The target, 50S ribosomal protein L17 from Candidatus Nasuia deltocephalinicola: MRHYFKFRSFGSSNSYRKSLFINLCNCLIKYEFLNIGLLKAKELKIFLEPIITISKNYSNFNFKFLYKKIKNIDTIFKLFKIIGPRYVFKNGGYLKIYKNGFRKGDNSSTCIISFV

The starting binder, an antibody Fv: VH: QVQLPESGPRLVKPSETLSLTCSVSGESITNTDHYWTWIRQHPGKGLEWIGNIFYSGRVYYSPSLKTRLTISIDTSKNQFYLRLNSATAADTAVYYCARGSARTKGGSRFEFAMDVWGQGTTVTVSS VL: DIVMTQSPLSLPVTPGEPASISCRSSQSLLLFPGYQLLDWYLQKPGQSPQLLIYLASNRASGVPDRFSGSGSGTYFTLKISRVEAEDVGVYYCMQDDFFIYTFGQGTKVEIK

This is the structural model for those sequences.
């Protein structure tokens, strides 16, 4: 009995997509740049900018908020101890998207998202 | 090699401001993996943390000193400063500056500690 | 305010013998799983402090493997498996409550 079509067709689309997105978030915080598709970069920026704002001030409330969103303790630690203090006087705009010059205007084109 | 020489007046009169400079050599004070710290040690006593500063200007102060304390940074001079107002004899100590480091080390865990210290400078508060 | 209490305050040792220093916090340091923000520093006679252990149990670069840290919550231990003459000095624990630091009183280790 072959089961691989069941797993691909049923259970993984929403859960799988959310897991991949969180992994990209963790990688961006860890390495501070990624080379990815433009649409993914825009989604990451929208998702992470409010999280970086919250990370400027540690509290139990803010920790629980970030834990609901990210789940990765190492990422949350870096957010509070490194990223937040770095941008404490900046109001938004912590991440910037640099489009790949080779394939401009293509929605499938790659870009670099990085911290400023 | 990173070095953190402390400098400033070694004698301060009571009620005056204690002012010290830490000069960072061997790296840029704007290194995003690092933060900058003041610690003191009273004669024959243990270590007491004073405060931290990030190159962004974010500060953290010891609650016991906060009302008299200013820590500042000048990135163009690669220096950070301690200013303690209304000095008393109780402020007589050896003052150290130190570098806090927050970097990835060969894995998923982040190293976070004060890994480089200055030589220390003695400040006496006396009339 | 987190209070850090070291024991003993004075520790005479014989070279080649093990030594143990304890550090107790007035509040749990288990803020993050796997991130117990407790460090150990050594100040040798006439020198500035130097980092030995960070995050309760990780040896800093260049620290001999005879040094080890352990503990969790409110109770932490620094062990020296075989004390050497160069290990004399004052040992401090320090807690980090998100950049609000507190040192213990220090433990003076000396050759008896």
């Amino acid at each position: 009995m072959r089961h691989y079509f069941k797993f691909r067709s049923f259970g993984s689309s929403n859960s799988y997509r959310k897991s991949l997105f969180i992994n990209l978030c963790n990688c961006l915080i860890k390495y501070e740049f990624l080379n990815i598709g433009l649409l993914k970069a825009k989604e990451l920026k929208i998702f992470l900018e409010p999280i970086i704002t919250i990370s400027k001030n540690y509290s139990n409330f803010n920790f629980k908020f970030l834990y609901k969103k990210i789940k990765n303790i190492d990422t949350i630690f870096k957010l509070f101890k490194i990223i937040g203090p770095r941008y404490v006087f900046k109001n938004g705009g912590y991440l910037k998207i640099y489009k790949n010059g080779f394939r401009k205007g293509d929605n499938s084109s790659t870009c670099i998202i990085s911290f400023v | 090699q990173v070095q953190l020489p402390e400098s400033g007046p070694r004698l301060v009169k009571p009620s005056e401001t204690l002012s010290l400079t830490c000069s960072v050599s061997g790296e840029s004070i704007t290194n995003t993996d690092h933060y900058w710290t003041w610690i003191r040690q009273h004669p024959g006593k243990g270590l007491e943390w004073i405060g931290n500063i990030f190159y962004s200007g974010r500060v953290y102060y010891s609650p016991s000193l906060k009302t008299r304390l200013t820590i500042s940074i000048d990135t163009s001079k690669n220096q950070f400063y301690l200013r303690l107002n209304s000095a008393t004899a109780a402020d007589t100590a050896v003052y150290y500056c130190a570098r806090g480091s927050a970097r990835t080390k060969g894995g998923s865990r982040f190293e976070f500690a004060m890994d480089v210290w200055g030589q220390g400078t003695t400040v006496t508060v006396s009339s | 305010d987190i209070v850090m209490t070291q024991s003993p305050l004075s520790l005479p040792v014989t070279p080649g013998e093990p030594a143990s220093i304890s550090c107790r916090s007035s509040q749990s340091l288990l803020l993050f799983p796997g991130y117990q923000l407790l460090d150990w520093y050594l100040q040798k006679p006439g020198q500035s402090p130097q980092l030995l252990i960070y995050l309760a149990s990780n040896r800093a670069s260049g620290v001999p493997d005879r040094f080890s840290g352990s503990g969790s919550g409110t109770y932490f231990t620094l062990k020296i498996s075989r004390v050497e003459a160069e290990d004399v000095g004052v040992y401090y624990c320090m807690q980090d409550d998100f950049f609000i630091y507190t040192f213990g009183q220090g433990t003076k280790v000396e050759i008896k």

The site is mostly helical. A hydrophobic patch of target Tyr58, Phe63, Ile73, Phe77 and Phe80 meets the light chain, while the heavy chain covers Lys78, Ile82, Pro85, Arg86 and Val88. Both chains reach target Phe77 and Lys81, and the lysine forms a salt bridge with light Asp96. Binder residues are marked heavy or light and are numbered sequentially along each chain, not by an antibody scheme. Every structure and binding outcome here comes from prediction, and none is measured.

The first candidate, heavy A102V, is computed to be neutral. Alanine and valine both rest against target Ile82 from this CDR-H3 position, and the two extra methyl groups find no new partner. The starting design remains the running best.

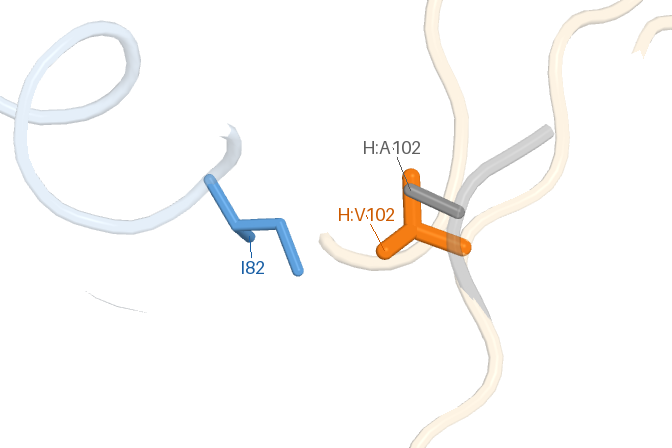
Heavy A102V beside target Ile82, with the old side chain in gray, the new one in orange and the target in blue. In every panel, a dashed line is a polar contact in that particular model; the text follows the consensus of the predictions, so the two can differ.

Heavy T32R is computed to be favorable. Threonine at this CDR-H1 position contacts only target Arg86. Arginine reaches farther, forming a salt bridge with target Glu32, lying against Phe115 and hydrogen bonding to the backbone of Phe115 and Val116. Its own backbone also bonds to target Arg86. Two positive side chains now sit close together, but the new polar contacts appear to outweigh the repulsion. The mutation is carried forward.

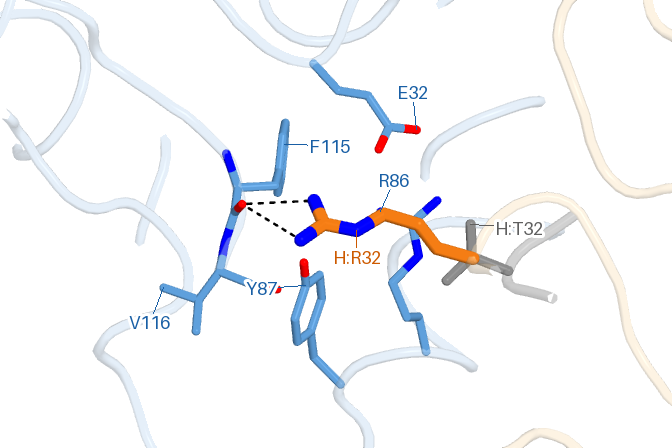
Heavy T32R with target Glu32, Arg86, Tyr87, Phe115 and Val116.

With heavy T104S, the prediction is essentially unchanged. Losing a methyl group in CDR-H3 removes most of the contact with target Lys30, while the backbone of heavy Gly107 gains a hydrogen bond to that lysine. Packing elsewhere shows both gains and losses, which may cancel. The running best keeps threonine.

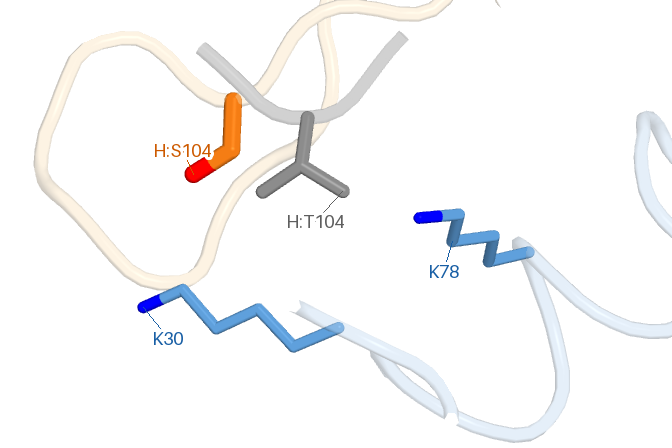
Heavy T104S near target Lys30 and Lys78.

Light L31I, in CDR-L1, is computed to make little difference. The leucine's backbone hydrogen bonds to target Tyr58, whereas isoleucine only grazes that residue, suggesting that little depends on the bond. Leucine stays.

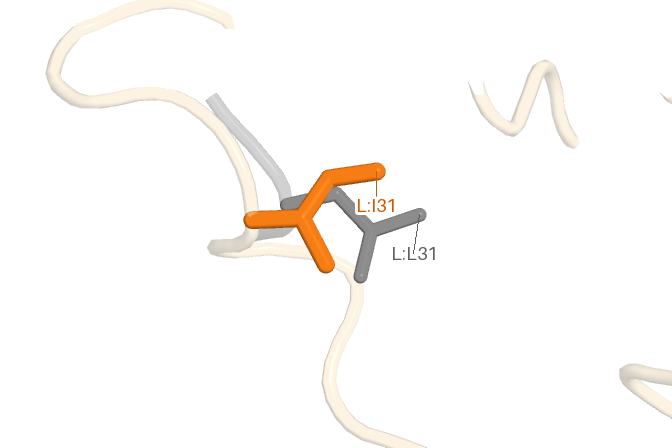
Light L31I, with no target residue near enough to draw.

Light M in place of the same leucine, L31M, also comes out neutral in the computation. The flexible methionine lies against target Tyr58, trading the backbone hydrogen bond for packing. Three hydrophobic side chains of similar size thus serve about equally here, and the running best is unchanged.

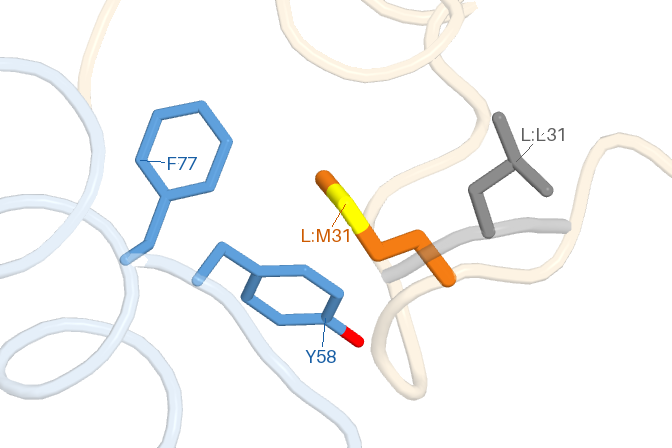
Light L31M with target Tyr58 and Phe77.

Heavy R58L is computed to be level with the running best. In that design, this CDR-H2 arginine leans on target Val88 and no longer shows the hydrogen bonds it makes to target Lys56 and Asn57 in the starting model. Leucine spreads across target Pro85, Val88 and Phe89. The hydrophobic match looks sensible, but wider contact brings no predicted gain, and arginine is retained.

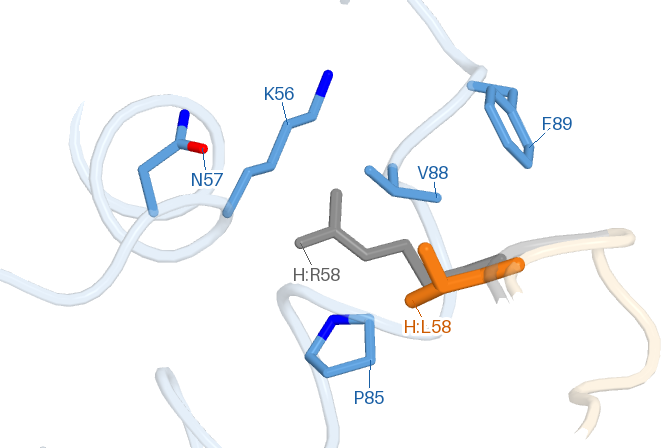
Heavy R58L among target Lys56, Asn57, Pro85, Val88 and Phe89.

For heavy F54V, the computed effect is negligible. The CDR-H2 phenylalanine covers target Pro85, while the shorter valine scarcely reaches Pro85 or Arg86. Heavy Arg58 recovers its hydrogen bond to the backbone of target Lys56, which may help offset the missing ring. The mutation is not kept.

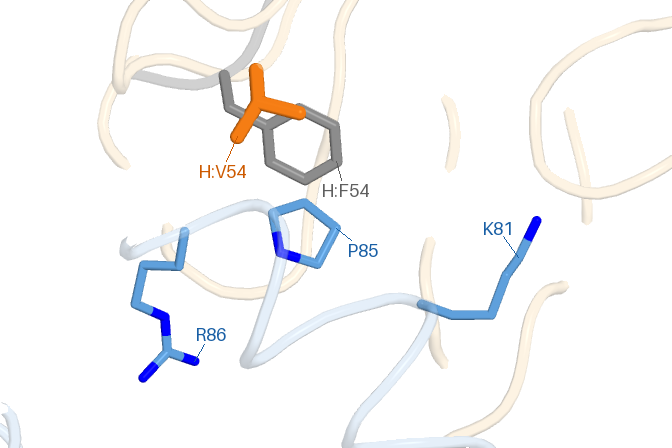
Heavy F54V near target Lys81, Pro85 and Arg86.

Heavy R58W is computed to be unfavorable. Tryptophan keeps the arginine's contact with target Val88 and adds Phe89, so the contacts do not explain the decline. Since leucine is tolerated here, loss of charge is an unlikely cause; the bulky, rigid indole may be harder to accommodate. Arginine stays.

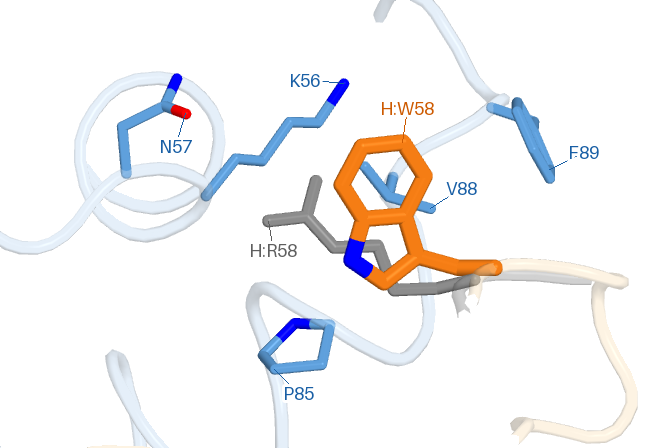
Heavy R58W among target Lys56, Asn57, Pro85, Val88 and Phe89.

The next candidate, heavy T104F, is computed to be favorable. Threonine meets only target Lys30, but the phenyl ring extends to Asp74 and Lys78 as well. Charged residues still offer nonpolar surface, especially the long carbon stem of lysine, and covering it plausibly accounts for a gain that the small serine cannot supply. Elsewhere, heavy Arg32 adds a hydrogen bond to target Tyr87, though light Phe32 gives up some packing. The running best now carries heavy T32R/T104F.

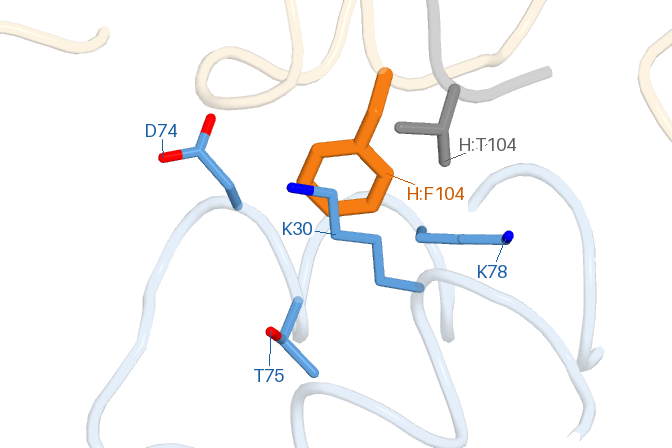
Heavy T104F with target Lys30, Asp74, Thr75 and Lys78.

Heavy A102V, tried on this new background, is computed to be unfavorable. As before, either side chain contacts target Ile82. Now, however, heavy Phe104 loses target Asp74 and Lys78, and heavy Arg32 loses its bond to target Tyr87. The branched valine probably nudges the loop that positions the new ring. A mutation's effect can therefore depend on its neighbors, and alanine is kept.

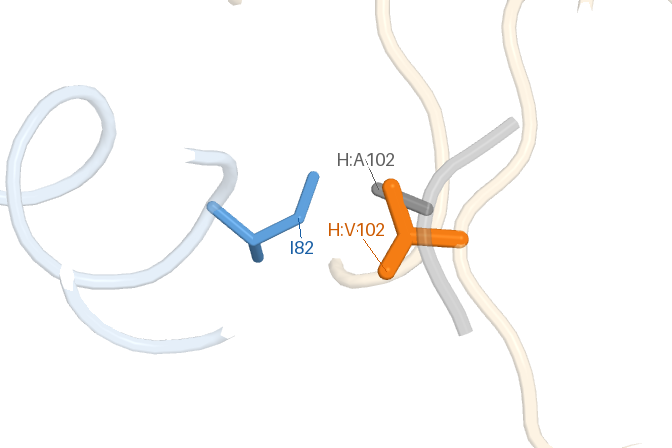
Heavy A102V beside target Ile82.

The computation finds heavy R32G unfavorable. Glycine preserves the backbone hydrogen bond to target Arg86, but the salt bridge to Glu32 and the bonds to Tyr87, Phe115 and Val116 vanish with the side chain. Together with the threonine comparison, this points to the arginine's reach and charged tip as the source of its benefit. It remains in the running best.

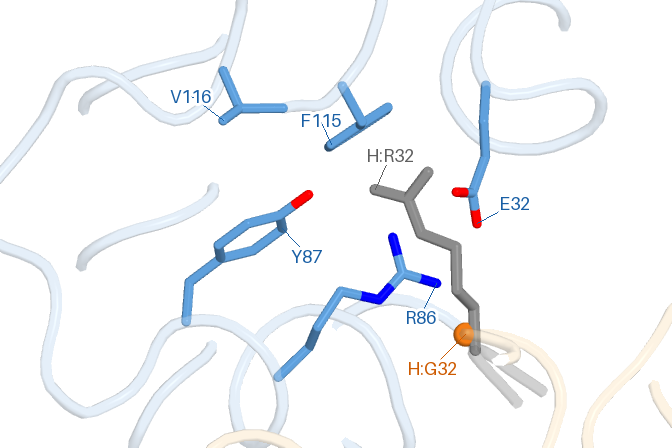
Heavy R32G with target Glu32, Arg86, Tyr87, Phe115 and Val116.

Heavy F104H is computed to be unfavorable as well. Histidine stays against target Lys30 and hydrogen bonds to its backbone, but no longer covers Asp74 or Lys78. Farther along the loop, heavy Arg109 loses a salt bridge to target Asp74, and heavy Phe110 loses both its backbone bond to that aspartate and its contact with target Phe77. A smaller, more polar ring seems unable to hold CDR-H3 in the same way, so phenylalanine stays.

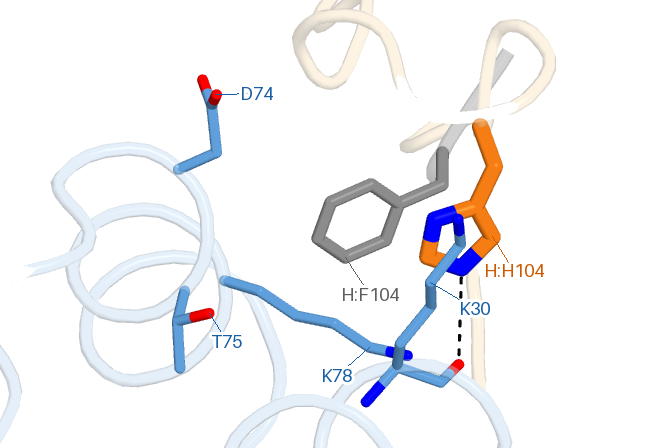
Heavy F104H with target Lys30, Asp74, Thr75 and Lys78.

In CDR-L3, light F99R is computed to be favorable. Phenylalanine lies against target Lys81, whereas arginine settles against target Tyr58, and heavy Tyr35 takes up contact with the lysine. Arginine often pairs well with aromatic rings, which may help, but it gains no salt bridge or hydrogen bond and the contacts explain the result only in part. The mutation joins the running best.

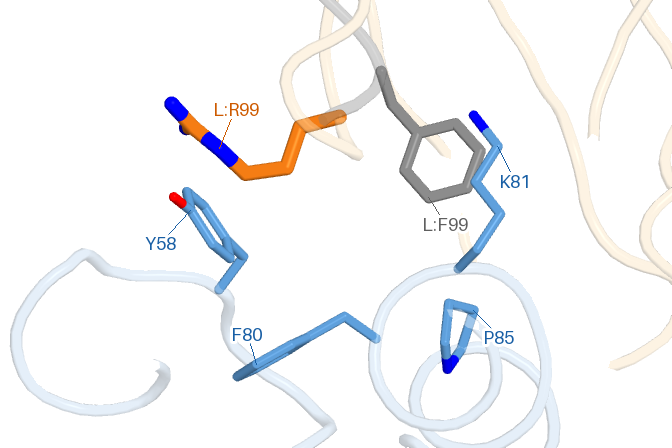
Light F99R with target Tyr58, Phe80, Lys81 and Pro85.

Light D97Y is computed to be strongly unfavorable. This CDR-L3 aspartate hardly meets target Tyr58, so it might look free to change. With tyrosine, the backbones of light Asp96, Tyr97 and Phe98 all hydrogen bond to target Lys81. Meanwhile heavy Tyr35 leaves that lysine, and heavy Arg32 loses its bonds to target Tyr87 and Val116. Changes across both chains suggest a shift in how the binder sits, perhaps because the aspartate helps shape its loop. The candidate is dropped.

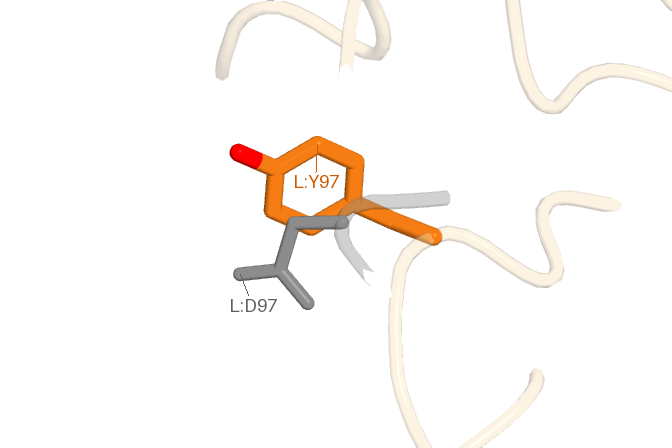
Light D97Y, with no target residue close enough to show.

Heavy D33M leaves the computed outcome about where it was. The CDR-H1 aspartate sits near the like charge of target Glu32; methionine removes that pairing and rests on target Lys78. Any benefit may be offset as heavy Phe54 loses target Ile82 and heavy Phe110 loses target Lys81. The running best keeps aspartate.

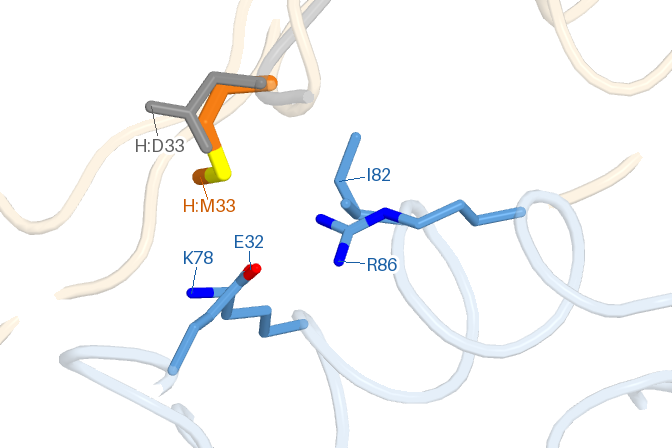
Heavy D33M with target Glu32, Lys78, Ile82 and Arg86.

Heavy F110E is computed to be unfavorable by a wide margin. This CDR-H3 phenylalanine lies along target Asp74, Phe77, Lys78 and Lys81, with its backbone hydrogen bonded to Asp74. Glutamate holds no stable contact with the target at all. Although the lysines might seem to invite an acid, this surface apparently prefers a large nonpolar group, and target Asp74 may repel the new charge. Phenylalanine is retained.

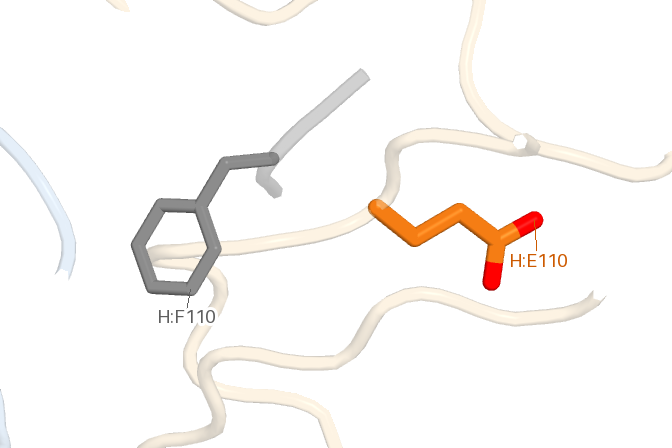
Heavy F110E, with the old binder laid onto the new pose and no target residue drawn.

The best design overall combines heavy T32R/T104F with light F99R. It is computed to be far more favorable than the start, and its interface is predicted with confidence.

Its sequence: VH: QVQLPESGPRLVKPSETLSLTCSVSGESITNRDHYWTWIRQHPGKGLEWIGNIFYSGRVYYSPSLKTRLTISIDTSKNQFYLRLNSATAADTAVYYCARGSARFKGGSRFEFAMDVWGQGTTVTVSS VL: DIVMTQSPLSLPVTPGEPASISCRSSQSLLLFPGYQLLDWYLQKPGQSPQLLIYLASNRASGVPDRFSGSGSGTYFTLKISRVEAEDVGVYYCMQDDFRIYTFGQGTKVEIK

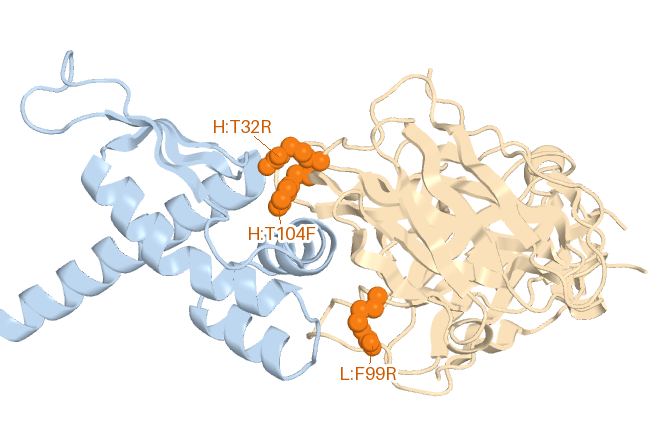
The whole final complex, with the target in pale blue, the binder in pale orange and the side chains that differ from the start as orange spheres.

Against this target, the predictions favor large nonpolar rings at heavy 104 and 110, covering the helix from target Asp74 to Lys81, with a small alanine at heavy 102 alongside them. They favor a long, positive side chain at heavy 32 to reach target Glu32 and the C-terminal backbone, and arginine over phenylalanine at light 99, beside target Tyr58. In the final model, light Phe32, Tyr35 and Phe98 cover the hydrophobic patch and light Asp96 pairs with target Lys81, though no mutation tests these positions.

The models tolerate similar hydrophobic residues at light 31, methionine at heavy 33, valine at heavy 54 and leucine at heavy 58, with no clear gain. They argue against shortening heavy Arg32, putting tryptophan at heavy 58, placing valine at heavy 102 once Phe104 is present, or making that ring more polar. Most strongly, they disfavor glutamate at heavy 110 and tyrosine in place of light Asp97, a residue that seems to matter despite having almost no contact with the target.